Client: This site on a bacterial amidohydrolase-related domain-containing protein mixes greasy side chains with polar and charged ones. How does a minibinder cover the first kind while satisfying the second?

The target sequence: MNPEVYEKYEIIDAHSHIFPDKIADTATDSIGHFYDMPMNNRGFSEKLIEAGSRIGVKKYLVCSTATSPRQTNNINHFIAQECEKHKCFYGFGTTHADSEDLEADIEQIISLGLHGVKLHPDFQKFNADSPEAFRIYELMEGRLPLLIHCGDARYDYSAPFRIKSIHDNFPKLQILAAHLGGYQQWDEAEKTLAGLENVRFDVSSSLAFITPERAAALVRKYGIENCFFGSDFPMWSHEDELMRFLKLGFTEKENQMILADNFKAFLGLEV

The starting 79-residue binder: SMSFAERTRRVIGGEASPQESKQLALDLKDAFDDNEFSDEEIELMGQADKQLWEKKKNGEPMTDEELFLLESFNDMFRQ

In silico complex, binder last:
């Protein structure tokens, strides 16, 4: 990409998946198989940094998902280790609705210096607003933000109405509702999630599927200050996602908010 | 005793019984969750996962054992 396109902006990627080198190729393939989509890249930390550098990304939210309660310890230590290696990473930890000791999971995430919790109800096979999941949010509210995958036309595990249920029951929980709040369910997400306090949205895995006009209208309905740029690496190219984002037609000030300033405000970082 | 790699090849080769295949999937998940796999074993499972997925994608006939093993691999690796 021509540097003149992005040099005027500070850019933060609010949504990236990484995996241990040992399993990164297989994990990448498994995600692509789940969505029946080609993966743009492979889920290695070094490849994330290489890809993001092509559009001048300065910081990355990095996460991985425990599909079994027994995986949480190893994943959280892996993410923390990668954050030690790469100071450009803001790590989110994992937990699982079936964990035998959710309090220990949350305390581990905090003690490791991780900045929040990522959940993926469709991968982890739980209803986002189940009683077991509420136990997680109770432990997080007022302490850690939630990044949650939202939407899938095939399932309702992470449907927008469940995300609203989380907000209604845990109004102080800061929620980043991924994929404009509803992958494949953007109309329902708009009706259900727009205007909720403490609910923000990333644009990852959305801009390739809806028109620039529809995406821009949705972002304005949610509020410019509530939306974040993200790639959903390794699925999408950083260059392609930035080009799609810039076609939305926001002002340079609005672009700067979505590309970095909103994420900094969300995590309580200095702007 | 037979390695995970050998047991996996038997399922894909159509040589494994339904009970042998179910036990393999349970054993693989247990070992994966405990971080008990070598780099070589992870590579072999990744190759098997890709092979089974391509078979499903191409509409080739699959046994219930192959489909169960494929789903087990997805659950292990989809992080």
């Amino acid at each position: 990409m021509n540097p003149e396109v992005y040099e005027k902006y500070e850019i933060i990627d609010a949504h990236s998946h990484i995996f241990p080198d040992k399993i990164a190729d297989t994990a990448t393939d498994s995600i692509g198989h789940f969505y029946d989509m080609p993966m743009n890249n492979r889920g290695f930390s070094e490849k994330l940094i290489e890809a993001g550098s092509r559009i001048g990304v300065k910081k990355y939210l990095v996460c991985s998902t425990a599909t079994s309660p027994r995986q949480t310890n190893n994943i959280n230590h892996f993410i923390a280790q990668e954050c030690e290696k790469h100071k450009c990473f803001y790590g989110f930890g994992t937990t699982h609705a079936d964990s035998e000791d959710l309090e220990a999971d949350i305390e581990q995430i905090i003690s490791l210096g991780l900045h929040g919790v990522k959940l993926h109800p469709d991968f982890q096979k739980f209803n986002a607003d189940s009683p077991e999941a509420f136990r997680i949010y109770e432990l997080m509210e007022g302490r850690l933000p939630l990044l949650i995958h939202c939407g899938d036309a095939r399932y309702d595990y992470s449907a927008p109405f469940r995300i609203k249920s989380i907000h209604d029951n845990f109004p102080k929980l800061q929620i980043l509702a991924a994929h404009l709040g509803g992958y494949q369910q953007w109309d329902e997400a708009e009706k259900t999630l727009a205007g909720l306090e403490n609910v923000r949205f990333d644009v990852s895995s959305s801009l390739a599927f809806i028109t620039p006009e529809r995406a821009a209208a949705l972002v304005r309905k949610y509020g410019i200050e509530n939306c974040f740029f993200g790639s959903d690496f390794p699925m999408w190219s950083h260059e392609d996602e930035l080009m799609r984002f810039l076609k939305l037609g926001f002002t340079e000030k609005e672009n700067q908010m979505i590309l970095a300033d909103n994420f900094k405000a969300f995590l309580g970082l200095e702007v | 005793s037979m390695s995970f790699a050998e047991r996996t090849r038997r399922v894909i080769g159509g040589e494994a019984s339904p009970q042998e295949s179910k036990q393999l999937a349970l054993d693989l998940k247990d070992a994966f969750d405990d971080n008990e796999f070598s780099d070589e074993e992870i590579e072999l499972m990744g190759q098997a996962d890709k092979q089974l997925w391509e078979k499903k994608k191409n509409g080739e006939p699959m046994t219930d054992e192959e489909l169960f093993l494929l789903e087990s691999f997805n659950d292990m690796f989809r992080q």

Consultant: Each mutant is compared with the working design, the best so far. All structures and binding effects here come from modeling, without experimental testing.

Client: What about D30E with D39E? Binder D30 forms a salt bridge with the target's R70, and D39 with its K22.

Consultant: Computed binding is about unchanged, so the start remains the working design. E30 only grazes R70, and E39 touches K22 without pairing charges. Neither original bridge seems essential.

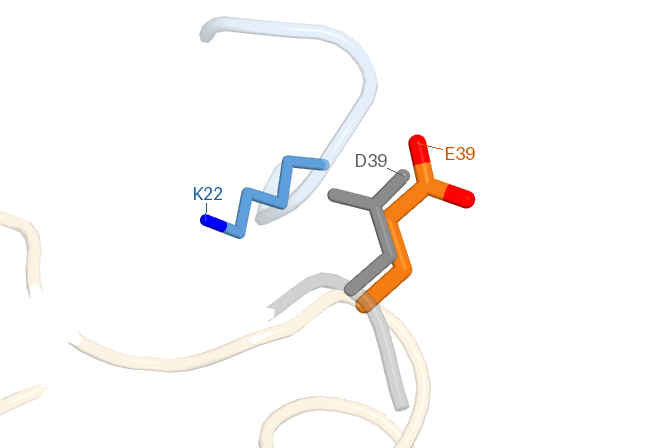
D39E beside target K22, with the old side chain gray, the new one orange and target residues blue. The close-ups each come from a single predicted structure, whose polar contacts are dashed; the text follows the consensus of the predictions, so the two can differ.

Client: And I42E with F77S? Binder I42 rests against the target's K22 and I23, and F77 against its I23 and T26.

Consultant: That is a large predicted loss. E42 hydrogen-bonds to T26, while S77 hardly reaches the target. Stripping nonpolar cover from I23 probably costs more than a hydrogen bond repays, though the two mutations share the blame.

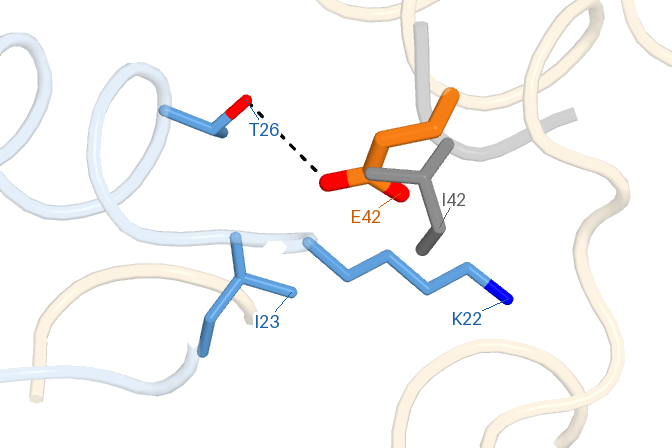
I42E with target K22, I23 and T26.

Client: Take W53Y with D75Y. Binder W53 lies against the target's H33, while D75 pairs with its K125 and makes a backbone hydrogen bond to T67.

Consultant: Predicted affinity decreases. Y53 keeps H33 and hydrogen-bonds to target D36, and Y75 leans on T67 and K125. The K125 salt bridge disappears, as do binder D30's bridge to R70 and F32's contact with I23. The new contacts apparently cannot compensate.

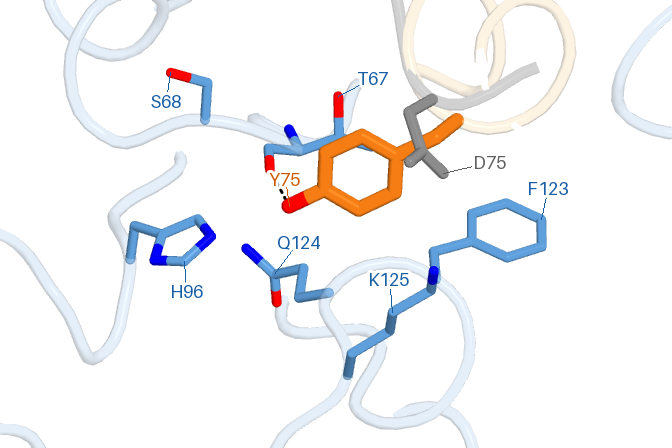
D75Y with target T67, S68, F123 and K125.

Client: How about D39E with F77M, replacing the partner of the target's K22 and the ring on its I23 and T26?

Consultant: It ranks about level and is not kept. E39 still touches K22, and M77 holds T26 but releases I23. A sizable hydrophobic side chain at 77 may suffice without being aromatic.

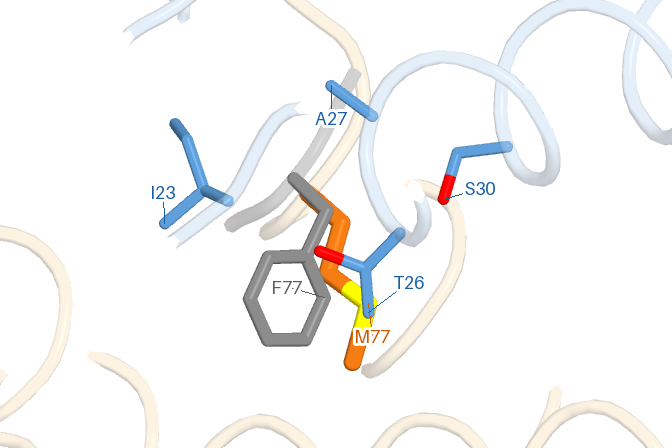
F77M with target I23, T26, A27 and S30.

Client: What of G46L with Q79H? Binder G46 skims the target's T26. Q79 nestles against its F19 and I75, with backbone hydrogen bonds to S64 and T65.

Consultant: Computed binding goes down sharply. L46 contacts T26, and H79 retains F19 and T65 but loses S64 and I75. Histidine may fit this recess poorly, or leucine may crowd the neighboring helix of the target.

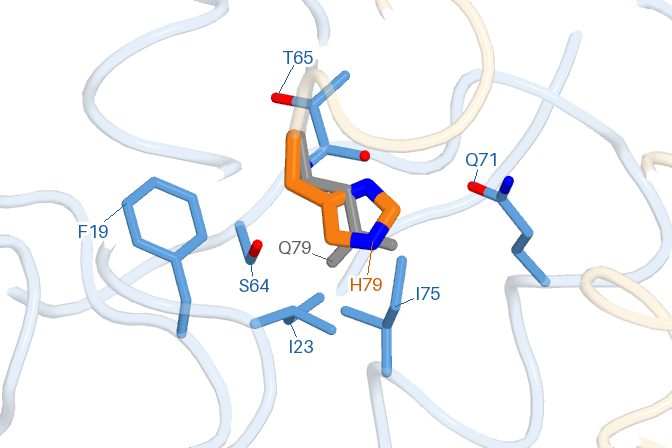
Q79H with target F19, S64, T65 and I75.

Client: And D39P with G46A, again at the binder residues facing the target's K22 and T26?

Consultant: This is a much poorer predicted binder. Its placement on the target is too uncertain to read contacts from. Proline might disturb the binder's third helix, and both mutants that enlarge G46 fare badly, but neither cause is isolated.

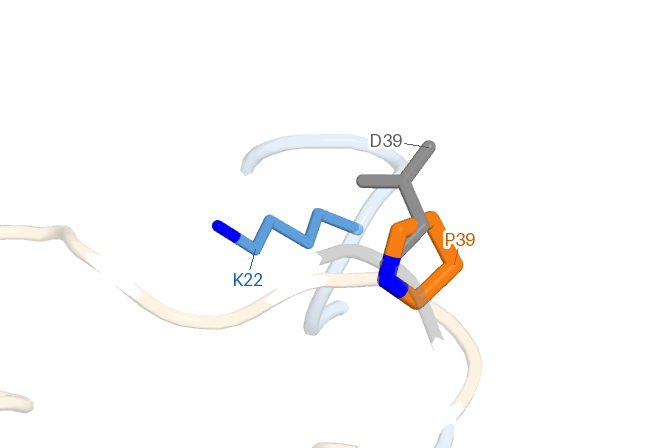
D39P with target K22.

Client: What happens with I12L and S38E? Binder I12 has no lasting target contact, and S38 just brushes the target's K22.

Consultant: Predicted affinity hardly moves, and the working design stays. Neither new residue engages the target steadily, which probably explains it. Binder F37's backbone hydrogen bond to K22 vanishes at no evident cost.

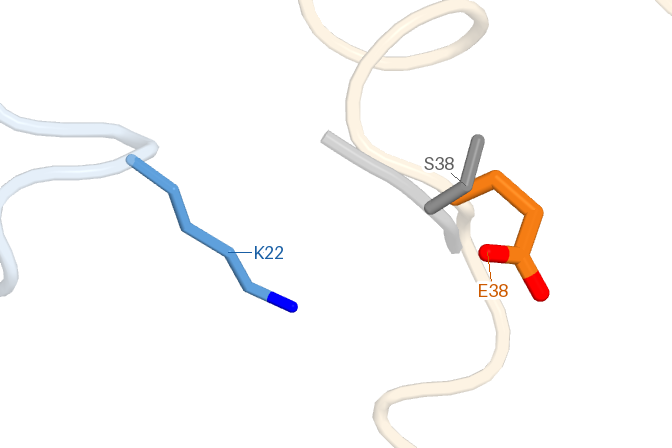
S38E with target K22.

Client: And D33L? Binder D33, in the second helix, hydrogen-bonds to the target's S68 and Q71 and sits against its R70.

Consultant: Computed binding goes up greatly, making this the working design. L33 fits against R70 and Q71 and makes a backbone hydrogen bond to target N74. Those long polar side chains have hydrocarbon stems, which leucine can plausibly cover without the cost of pulling water off a carboxylate. Elsewhere, binder K57 reaches target D36, while D34 and D39 lose their salt bridges.

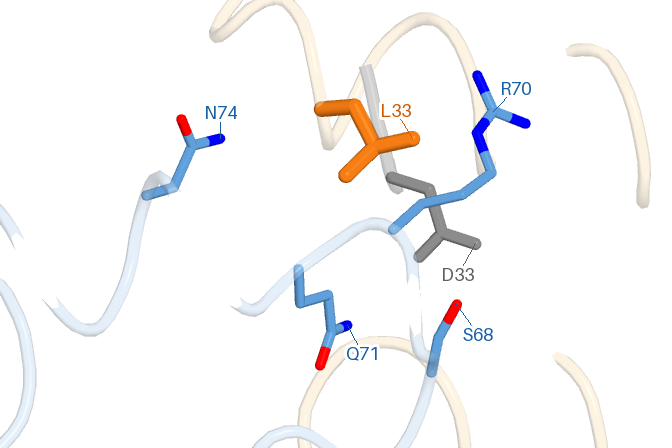
D33L with target S68, R70, Q71 and N74.

Client: From there, what does R78L do? Binder R78 now hydrogen-bonds to the target's S30, side chain and backbone, and lies among its F34, T67 and F123.

Consultant: It ranks worse. L78 keeps the aromatic neighbors and adds target I31, but gives up arginine's hydrogen bonds to S30. Contacts with target N74 and D36 also lapse. The pocket accepts leucine, yet its polar rim probably rewards arginine.

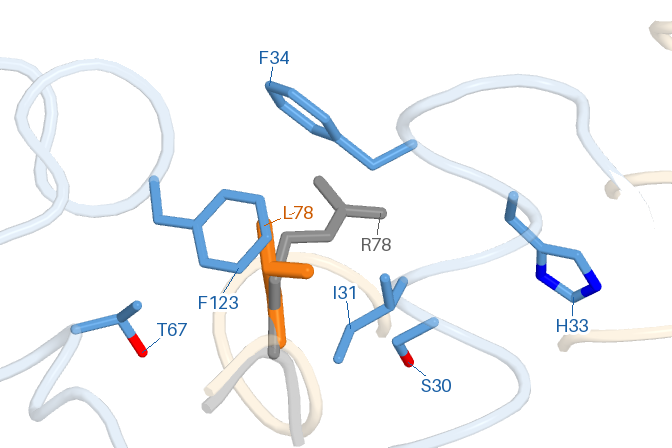
R78L with target S30, I31, F34, T67 and F123.

Client: What about F37L with D75R? Both old residues make backbone hydrogen bonds, F37 to the target's K22 and D75 to its T67 and Q71.

Consultant: A predicted loss follows. Those bonds all survive, so the local contacts explain little. Farther off, binder K57 leaves target D36 and F77 leaves I23. A positive charge near the target's K125 could also be unwelcome.

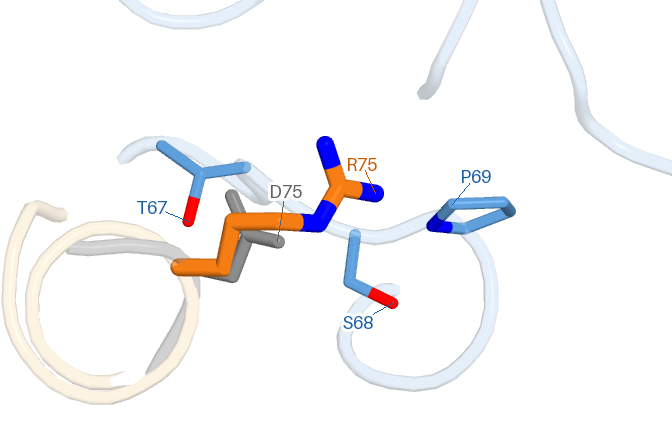
D75R with target T67, S68 and P69.

Client: And F37L with R78L, changing the residue bonded to the target's K22 and the arginine at its S30?

Consultant: Predicted affinity decreases against the working design. L37 preserves its backbone bond, and L78 fills the pocket without hydrogen-bonding to S30. Binder Q79 also loses target S64 and I75. R78L lowers the ranking alone, so F37L need not be responsible.

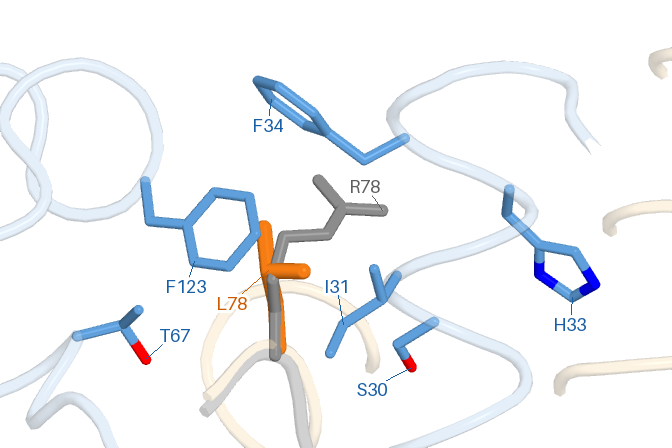
R78L with target S30, I31, F34, T67 and F123.

Client: How does D49Q fare? Binder D49, in the third helix, scarcely meets the target's H33.

Consultant: Computed binding goes down. Q49 hydrogen-bonds to target S30 and lies against H33, and the binder's N74 joins it there. However, binder D30, F32 and L33 lose links to R70, I23 and the target's N74, respectively. Tightening one edge may loosen the second helix's hold.

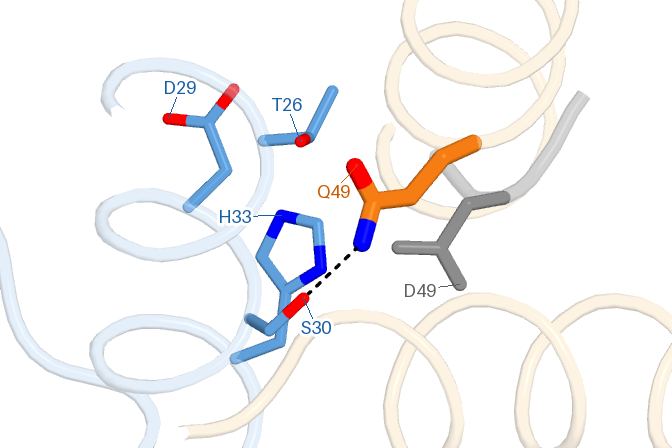
D49Q with target T26, D29, S30 and H33.

Client: What about D39Y with R78L? Binder D39 now only grazes the target's K22, while R78 hydrogen-bonds to its S30.

Consultant: The pair makes a poorer predicted binder. Y39 settles against K22, and L78 occupies the pocket with backbone bonds to S30 and T67, but binder F77 slips off I23. The tyrosine apparently does not make up for the missing arginine.

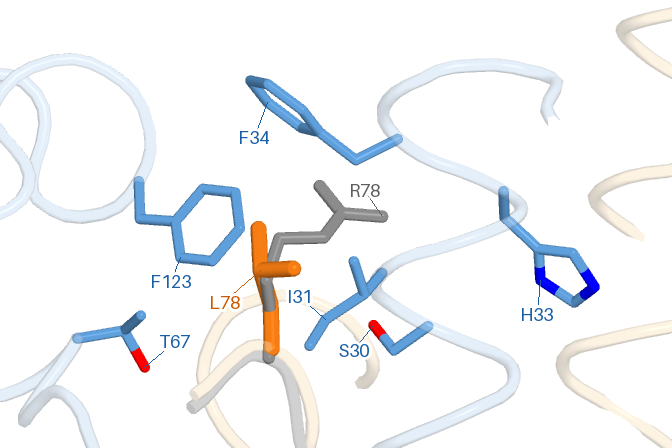
R78L with target S30, I31, F34, T67 and F123.

Client: And K29E with R78L? Binder K29 has no stable target contact, and R78 sits between the target's S30, F34 and F123.

Consultant: This is a predicted gain, and both mutations enter the working design. E29 forms a salt bridge with target R70 and a hydrogen bond to S68, while L78 lies against I31, F34 and F123. Since R78L alone ranks worse on the same background, the credit goes to K29E. It likely works by offering R70 an opposite charge and giving S68 a partner like the one D33 once supplied.

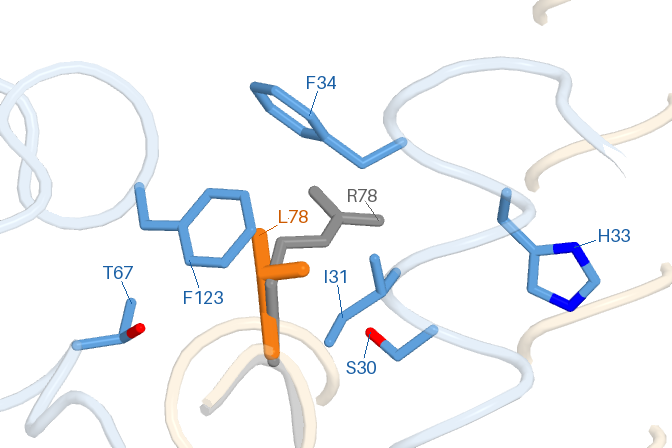
R78L with target S30, I31, F34, T67 and F123.

Client: Which design is best overall?

Consultant: The one carrying K29E, D33L and R78L, which ranks far better than the start and has a confidently predicted interface.

Its sequence: SMSFAERTRRVIGGEASPQESKQLALDLEDAFLDNEFSDEEIELMGQADKQLWEKKKNGEPMTDEELFLLESFNDMFLQ

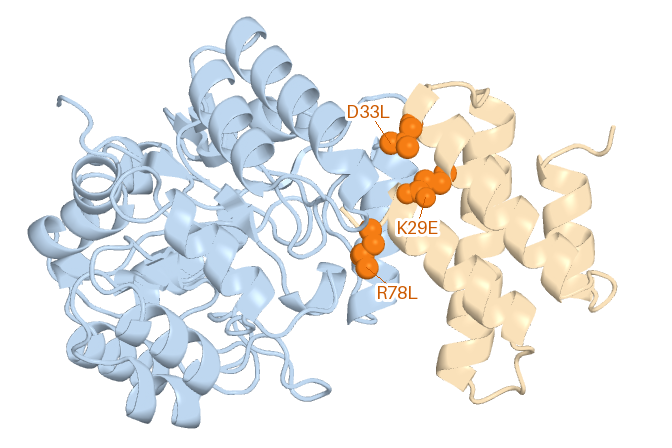
The final complex, with the target pale blue, the binder pale orange and side chains that differ from the start as orange spheres.

Client: So what does this target want from a binder?

Consultant: The predictions most clearly favor leucine at binder position 33, against the target's R70 and Q71, with glutamate at 29 serving R70 and S68. An acid at 30 also pairs with R70.

The modeled interface further rests on hydrophobic residues at binder 32, 42 and 77, around the target's K22, I23 and T26, and on W53 against its H33 and F34. Binder Q79 anchors at target S64 and T65, while E71 and K57 pair with target K125 and D36. Position 78 carries a bulky side chain beside target F34 and F123. Leucine serves there, but arginine ranks better in the direct comparison and remains untried alongside E29.

The predictions discourage glutamine at 49 and, less certainly because these come in pairs, polar replacements at 42 and 77, enlarging G46, proline at 39, and replacing D75 or Q79. Avoid adding a contact at the expense of those already holding the interface together.